# Minibinder edits against a bacterial CHAT domain-containing protein

The target is a CHAT domain-containing protein from Bacteria.

Target sequence: MRWIGCNKASSHGTRSLRPSDPPRALVLEGNLDPELHSERSEEHLLRTWFDSQGILLAYKNVHSLEDLPILAKRIRANRPPFIHISCHGGHDDSGRPYIFFAPSSARRERIYLDDNRTVEVFRDAFEGMPVLFSACLLGKYRQQIERLRHEAGLGPVAAFTREVRDSETMLFELLLYQGVLANGWTFRTAVGNVCEALKCLRVRGGRGKAQRMARVF

Starting binder sequence: MDREEVKALYERIANNKGNIKKVIKEGEIFRDALKEKGFEIYYEMVDKIIKKLKKKDTSKDMRDVLIVILLFIVFFVEEYVDDEEALEKYQKVE

This is the structural model for those sequences.
């Protein structure tokens, strides 16, 4: 089967888009400290796989909330099928959820999902676009995610509802991109289908019952 | 099963995605080869994929995802057939 890019009418903002230009998967990478993860072998496997499928995989490092407006012009020009933010999640003592980048950094900036600044940045950079938060447990905070989505004018938002291993997230992300870019699924449909398929493939049921891996809002 | 056989099997599945009977047959060949090589976790995953593909109430969308997962497992095994440590690292999907 031939993998053809998004059905959306978009142009590559840096040059004339050719009909043969491959669709793009763009990861805003803030979960990895480049100095500690420079030897990640999973990236090579994913690039090789996406190359075989005619999908260009690209990564952009992000270190702070303020990096997102700087990248917004390039992101819009690339027209990715959704905004993919690889980050860490947490909550403070009062239970307010936040994300942060570069976990090995001594200056971890907490980016609260409900801060006005966060809403403004996401609206400016990502309005109208689906968003994947690739971070553990963030999907438990339905109220804060739904508010962010509404106030920033985002498309559907997905986040993991449990702790997930790096290998699980890479497989989920691979399948999500395939579903959206190759099968022509909506972001919401793709998240649902991938979650159900991965649940069906669990080898052991033990204490790790078949929990839904991600939620779409 | 050697690298060239795995590569050929990948191509037969990838080129016949619309023929569910062909995909199932090739998947069973791959599953049986995994068991013979002792890759028990991958054997169980592929067996579950095949069983789900055989069910009449499996939606087209679910079949499409399952075929991609099957192809990825075949692709992964081809890439690491000579690297047993890497294969064990990625056996679990969880």
């Amino acid at each position: 089967m031939r993998w053809i890019g998004c059905n959306k009418a978009s142009s590559h903002g840096t040059r004339s888009l050719r009909p043969s230009d491959p669709p793009r998967a763009l990861v805003l990478e803030g979960n990895l400290d480049p100095e500690l993860h420079s030897e990640r072998s999973e990236e090579h496997l994913l690039r090789t796989w996406f190359d075989s499928q005619g999908i260009l995989l690209a990564y952009k490092n992000v270190h702070s909330l303020e990096d997102l407006p700087i990248l917004a012009k390039r992101i819009r020009a690339n027209r990715p099928p959704f905004i993919h933010i690889s980050c860490h999640g947490g909550h403070d003592d009062s239970g307010r959820p936040y994300i942060f980048f570069a976990p090995s950094s001594a200056r971890r900036e907490r980016i609260y999902l409900d801060d006005n600044r966060t809403v403004e940045v996401f609206r400016d950079a990502f309005e109208g676009m689906p968003v994947l938060f690739s971070a553990c447990l963030l999907g438990k905070y339905r109220q804060q995610i739904e508010r962010l989505r509404h106030e920033a004018g985002l498309g559907p938002v997905a986040a993991f509802t449990r702790e997930v291993r790096d290998s699980e997230t890479m497989l989920f992300e691979l399948l999500l991109y395939q579903g959206v870019l190759a099968n022509g699924w909506t972001f919401r449909t793709a998240v649902g289908n991938v979650c159900e398929a991965l649940k069906c493939l669990r080898v052991r049921g033990g204490r790790g019952k078949a929990q839904r891996m991600a939620r779409v809002f | 099963m050697d690298r060239e056989e795995v590569k050929a099997l990948y191509e037969r599945i990838a080129n016949n995605k619309g023929n569910i009977k062909k995909v199932i047959k090739e998947g069973e060949i791959f599953r049986d080869a995994l068991k013979e090589k002792g890759f028990e976790i991958y054997y169980e995953m592929v067996d579950k994929i095949i069983k789900k593909l055989k069910k009449k109430d499996t939606s087209k969308d679910m079949r499409d995802v399952l075929i991609v997962i099957l192809l990825f497992i075949v692709f992964f095994v081809e890439e690491y057939v000579d690297d047993e440590e890497a294969l064990e690292k990625y056996q679990k999907v969880e």

Nothing here rests on measured binding; every structure and outcome is a prediction.

Design 1. In silico, K17Y/K89L should leave affinity for the target about the same. Binder K17, in a loop, has no lasting contact, whereas Y17 rests against target W3, as binder V68 now does too. In helix 5, L89 gives up the faint touch that K89 makes with target S41. These small exchanges bring no net benefit, and the starting binder remains the parent sequence.

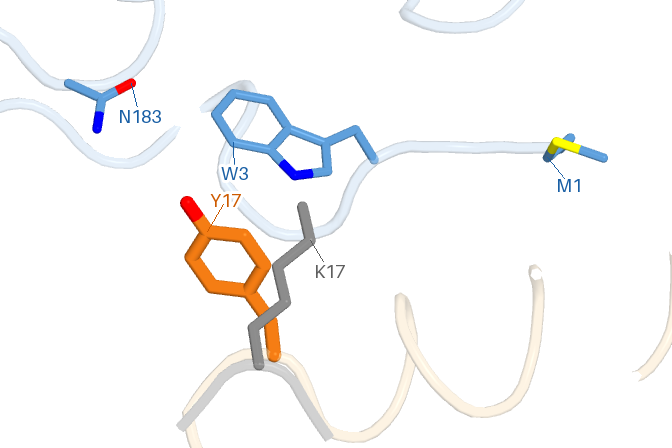
K17Y near target M1, W3 and N183, with the old side chain in gray, the new one in orange and target residues in blue. The close-ups each come from a single predicted structure, whose polar contacts are dashed; a bond that most other predictions lack is treated as absent in the text.

Design 2. E94F is a probable large improvement on the target. The binder's last residue, E94, only grazes target E168, and F94 has no stable contact at all. Elsewhere, binder I41 leaves target V203. The contacts do not explain the gain, although removing a negative charge near a target glutamate may relieve repulsion. E94F is carried forward.

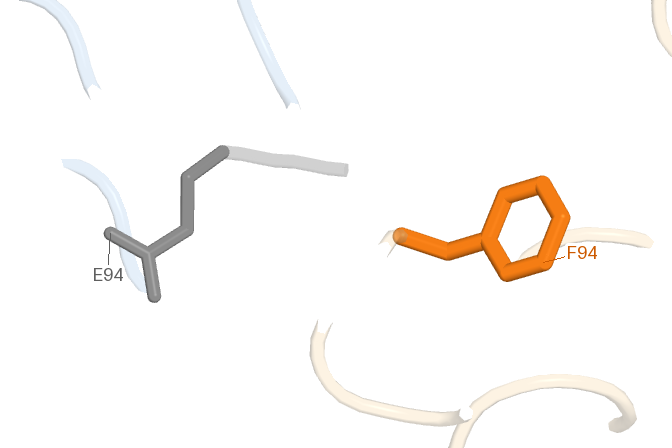
E94F, with the old binder laid onto the new pose and no target residue near enough to draw.

Design 3. Built from the parent sequence, the Y90E variant is predicted to be a much weaker binder. Y90, in helix 5, lies against target S41, and E90 loses that contact without finding another. A shorter, charged side chain is probably a poor substitute for a broad ring against this target helix. Y90 stays.

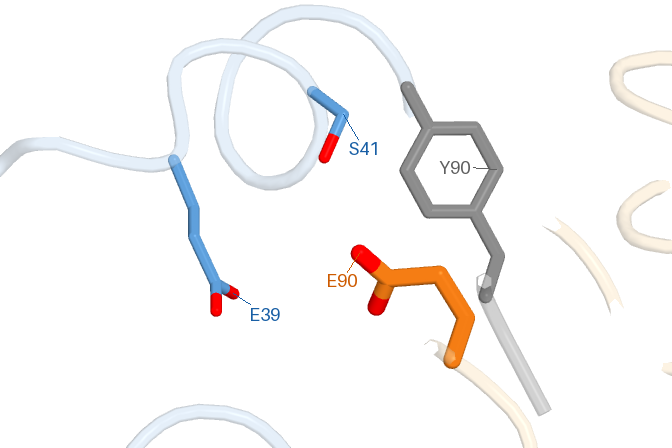
Y90E near target E39 and S41.

Design 4. In silico, M62L should raise affinity for the target. Both residues sit against target E196 and A197 from binder helix 4, but with leucine present, binder D61 and V65 also settle against target N193. Leucine is branched and less flexible than methionine, and may seat this end of the helix more snugly. M62L joins the parent sequence.

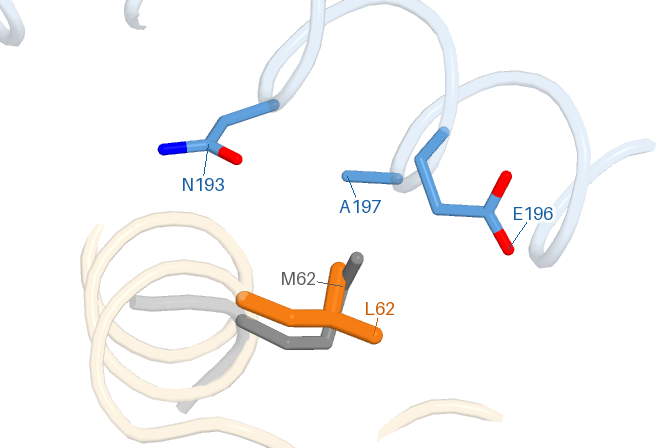
M62L with target N193, E196 and A197.

Design 5. For V68Q, the prediction is a large impairment. V68, in the middle of helix 4, nestles against target L175 and Q178, while Q68 only brushes these and target I4. The binder moves on the target, losing the hydrogen bond from its Y10 to Q53 and the packing of its D61 on N193 and its L66 against L201. A longer, polar side chain seems ill suited to the spot beside target L175. V68 stays.

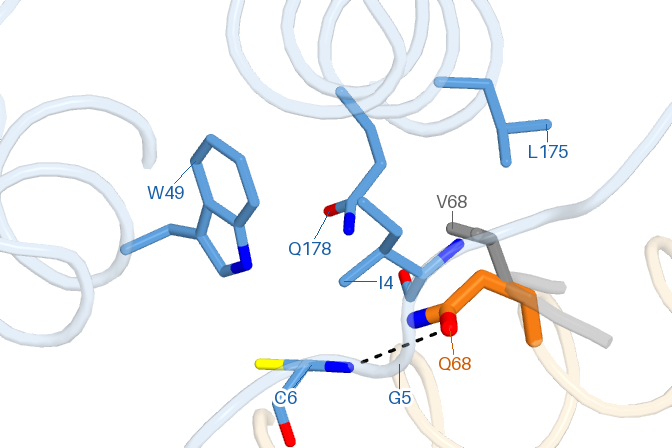
V68Q among target I4, G5, C6, W49, L175 and Q178.

Design 6. The V93L variant is modelled as neither stronger nor weaker than the parent sequence. V93, in helix 5, lightly touches target E42 and S167, and the longer L93 makes firmer contact with S167. Extra hydrocarbon against a small polar residue apparently adds little, and the edit is not kept.

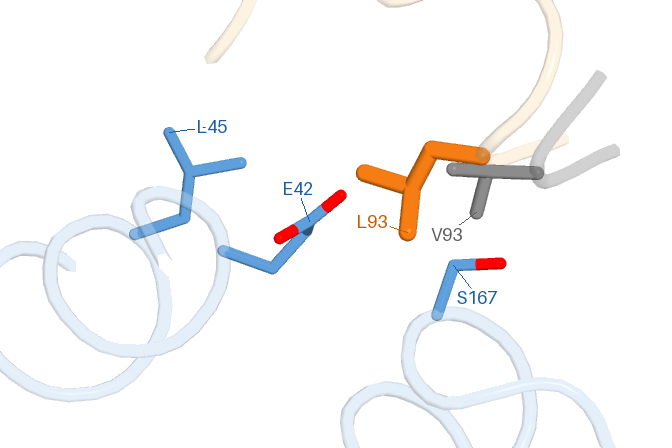
V93L with target E42, L45 and S167.

Design 7. In silico, V68S should lower affinity sharply. Serine scarcely reaches target L175 and Q178, which valine covers, and binder D61 and Y90 lose their packing against target N193 and S41, respectively. Since a small polar residue fares as badly as the longer glutamine, the position probably needs valine's compact nonpolar bulk. V68 stays.

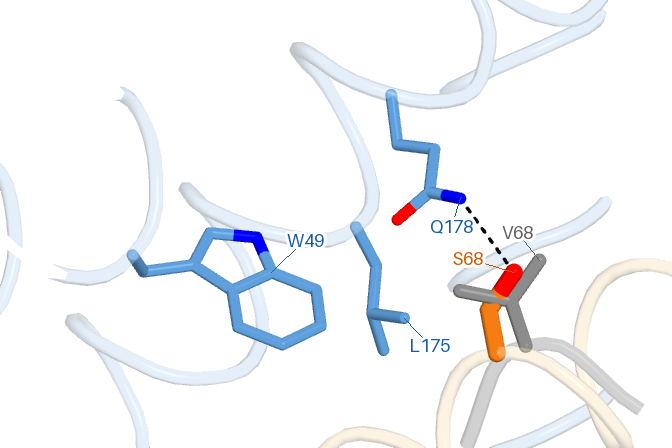
V68S with target W49, L175 and Q178.

Design 8. M45Q/D64W is a probable improvement. In helix 3, Q45 keeps only a trace of methionine's contact with target L201. In helix 4, D64 meets just target W185, whereas W64 spreads across Q178, G179, N183 and W185. Binder Y80 gains target L45 as binder F72 leaves it, and binder Y90 loses its hydrogen bond to target S41. The broad indole ring is a plausible source of the gain, but neither edit is tested alone. Both are carried forward.

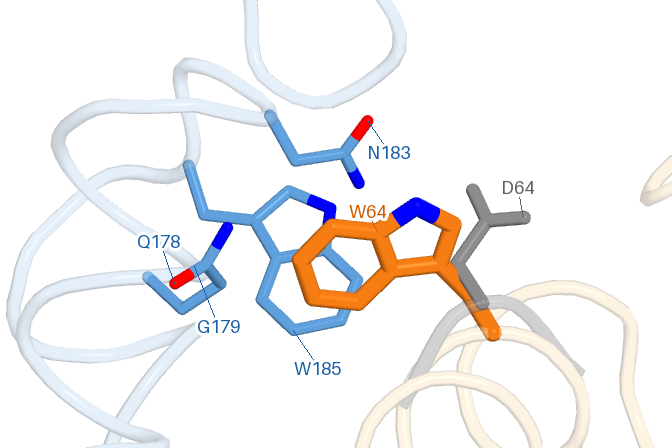
D64W with target Q178, G179, N183 and W185.

Design 9. Made from the new parent sequence, D61N/L71M is expected to be the weaker binder. Both positions lie in helix 4. N61 remains against target W185 and N193 but lacks aspartate's hydrogen bond to N193, and M71, like leucine, only skims target W49. The binder repositions, its F72 regaining target L45 and its K92 losing a salt bridge to target E42. The missing hydrogen bond may matter, though this pair cannot separate the edits. Neither is kept.

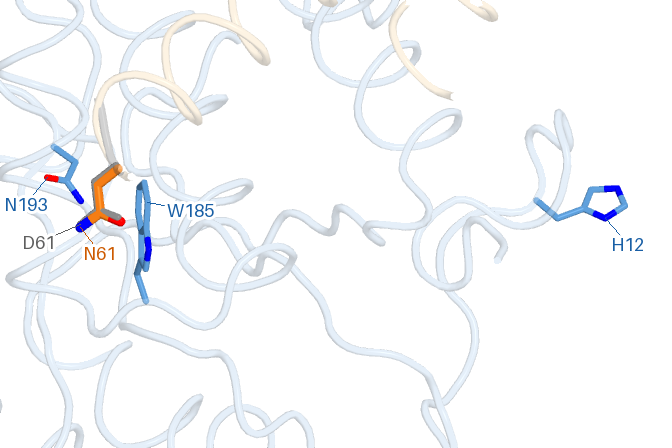
D61N with target H12, W185 and N193.

Design 10. In silico, V65L/V68Q should lower affinity. In helix 4, L65 keeps valine's contacts with target L175, W185, N193 and A197 and adds V194. Q68 trades packing against target L175 and Q178 for a hydrogen bond to Q178, and binder Y90 recovers its bond to target S41. However, binder D61, L66 and Y80 lose their packing against target N193, L201 and L45, respectively. The longer side chains may keep the rest of the helix from lying flush. Both valines stay.

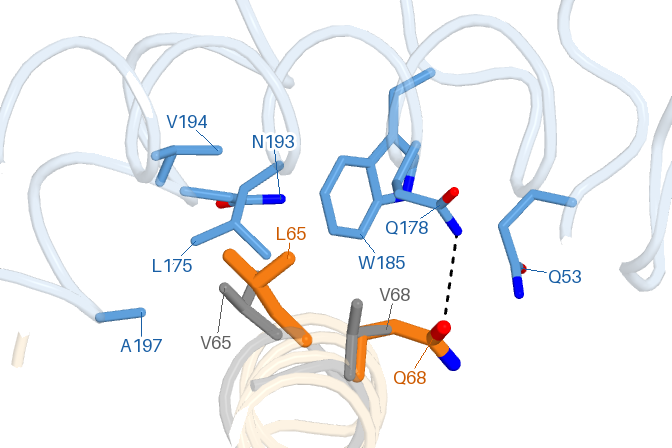
V65L/V68Q among target Q53, L175, Q178, W185, N193, V194 and A197.

Design 11. D61N alone is a probable large impairment. D61 lies against target W185 and N193 and hydrogen bonds to N193, but the variant cannot be placed reliably on the target, so its contacts are unknown. Asparagine is nearly the same size, which suggests that the carboxylate, a strong hydrogen bond acceptor, is what counts. This fits design 9, though why the loss is milder alongside L71M is unclear. D61 stays.

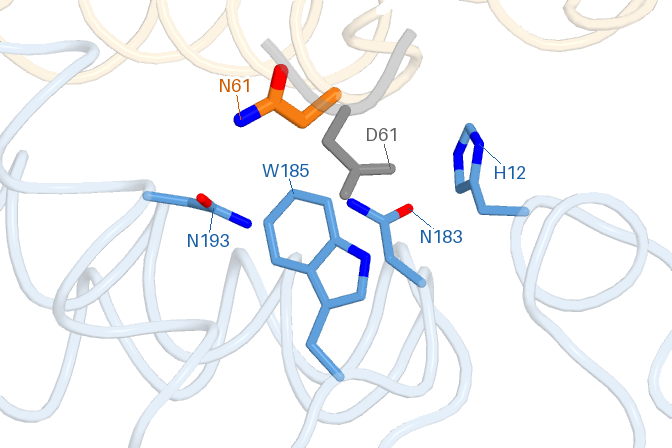
D61N near target H12, N183, W185 and N193.

Design 12. The Y10W/L62K variant is predicted to bind more weakly than the parent sequence. In helix 1, W10 still meets target W49 but lacks tyrosine's hydrogen bond to Q53. K62 keeps target A197 and loses E196, with no salt bridge despite their opposite charges. Binder K48 and L66 also stop packing against target L201, and binder V68 leaves target Q178. Either the larger ring or the new charge could be responsible, and neither is kept.

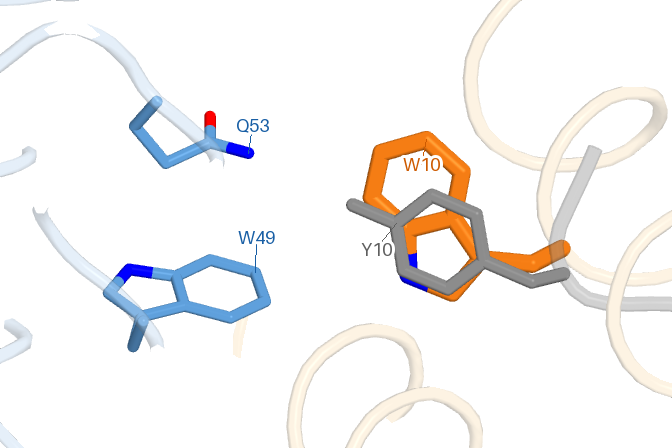
Y10W with target W49 and Q53.

Design 13. In silico, Y10F should not appreciably alter affinity. Without the hydroxyl, the hydrogen bond to target Q53 disappears, but the ring stays against target W49 and also reaches I4. The bond therefore seems dispensable, or is offset by the new contact, and its loss alone is unlikely to explain design 12. The parent sequence keeps Y10.

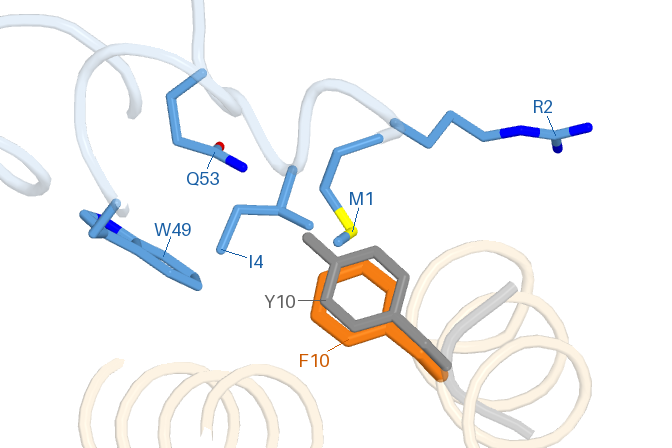
Y10F with target M1, R2, I4, W49 and Q53.

Design 14. V65L by itself is a probable large impairment. V65 fits among target L175, W185, N193 and A197, while L65 holds no consistent contact and the binder sits differently. As in design 10, binder D61, L66 and Y80 lose packing. Leucine does enter the site in that design, with a milder loss, so it is not strictly excluded, but its extra bulk appears to cost contacts along the helix in both cases. V65 stays.

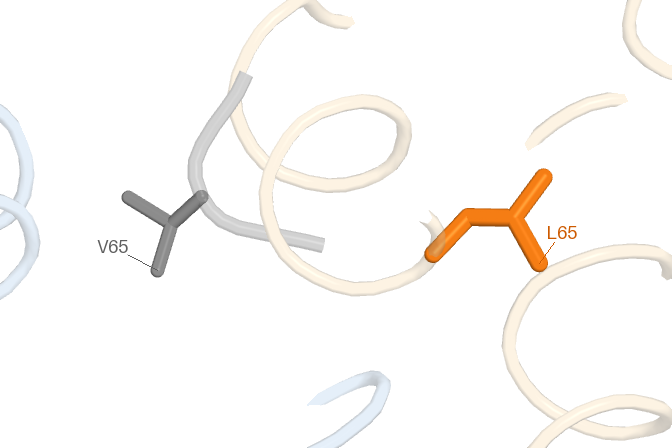
V65L, with the old binder laid onto the new pose and no target residue within drawing range.

Design 15. Built from the parent sequence, K52S/Y90E is expected to be a far weaker binder. K52, in helix 3, lies against target C200, and Y90 against target S41. The variant has no trustworthy placement, so its contacts cannot be read. Y90E alone is predicted to be very damaging in design 3 and could account for this, leaving the effect of K52S unknown. Neither edit is kept.

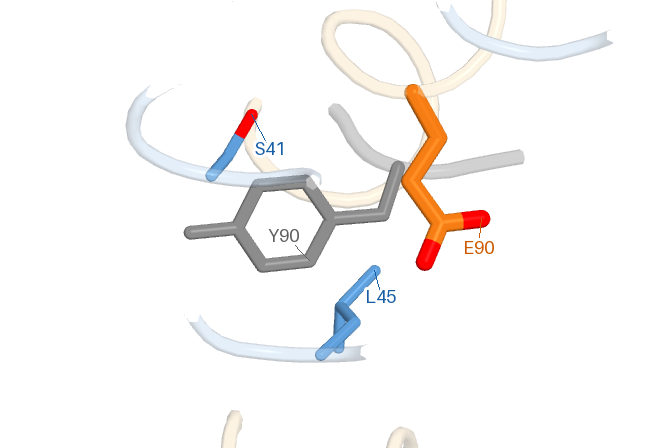
Y90E near target S41 and L45, with the variant laid onto the earlier design's pose.

Design 16. In silico, F75I should lower affinity greatly. F75, in helix 4, covers target T48, W49 and S52, whereas I75 keeps no lasting contact. The binder is displaced, its Y10 leaving target W49 and its K92 losing the salt bridge to target E42. Isoleucine is also hydrophobic, so the site probably needs the reach and flat face of a ring. F75 stays.

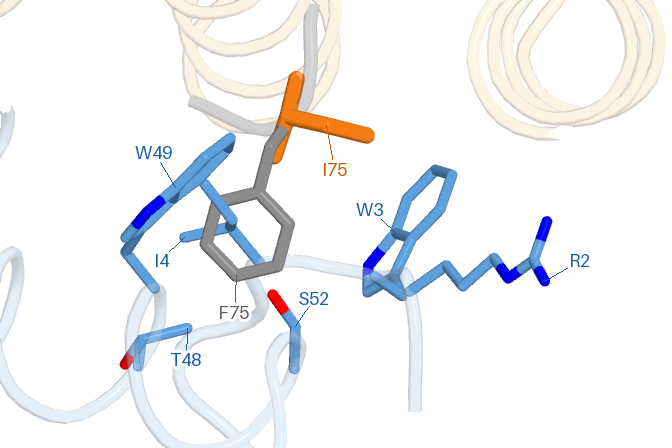
F75I with target R2, W3, I4, T48, W49 and S52.

Design 17. F72W is a probable wash. In helix 4, W72 retains phenylalanine's contacts with target W49, M170 and L174 but loses L171, which binder V93 picks up. Binder Y90 likewise replaces Y80 against target L45. The site seems to accept a larger ring by redistributing contacts, and the edit is not kept.

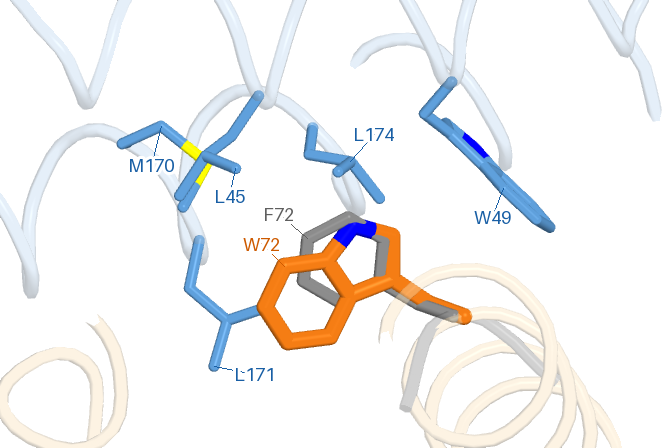
F72W with target L45, W49, M170, L171 and L174.

The best design overall is design 8, which carries M45Q/M62L/D64W/E94F. Its interface is modelled with confidence, and it is predicted to bind far better than the starting binder.

Final binder sequence: MDREEVKALYERIANNKGNIKKVIKEGEIFRDALKEKGFEIYYEQVDKIIKKLKKKDTSKDLRWVLIVILLFIVFFVEEYVDDEEALEKYQKVF

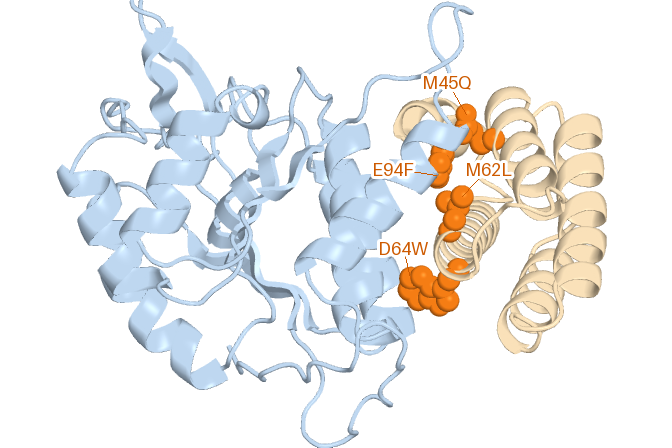
The final complex, with the target in pale blue, the binder in pale orange and side chains that differ from the start as orange spheres.

The predictions favor a binder whose helix 4 lies closely along a largely hydrophobic target surface. At one end, they favor aspartate at binder position 61, bonding to target N193, and leucine over methionine at 62, against target E196 and A197. Tryptophan at 64 covers the target's Q178 to W185 patch, though its benefit is seen only together with M45Q. Positions 65 and 68, beside target L175, do best with compact valines. Binder I49, L66 and I69 meet target L201 but are untested.

Around target W49, the predictions favor aromatic rings: phenylalanine at binder position 75, phenylalanine or tryptophan at 72, and tyrosine or phenylalanine at 10. In helix 5, they favor tyrosine at 90, against target S41, and the modelled salt bridge from binder K92 to target E42 is missing in some weaker variants. Phenylalanine is preferred to glutamate at 94, for reasons the contacts leave open.

The changes to avoid, by these predictions, are asparagine at 61, leucine at 65, polar residues at 68, isoleucine at 75 and glutamate at 90. An added contact is worth little if it unseats the rest of the helix.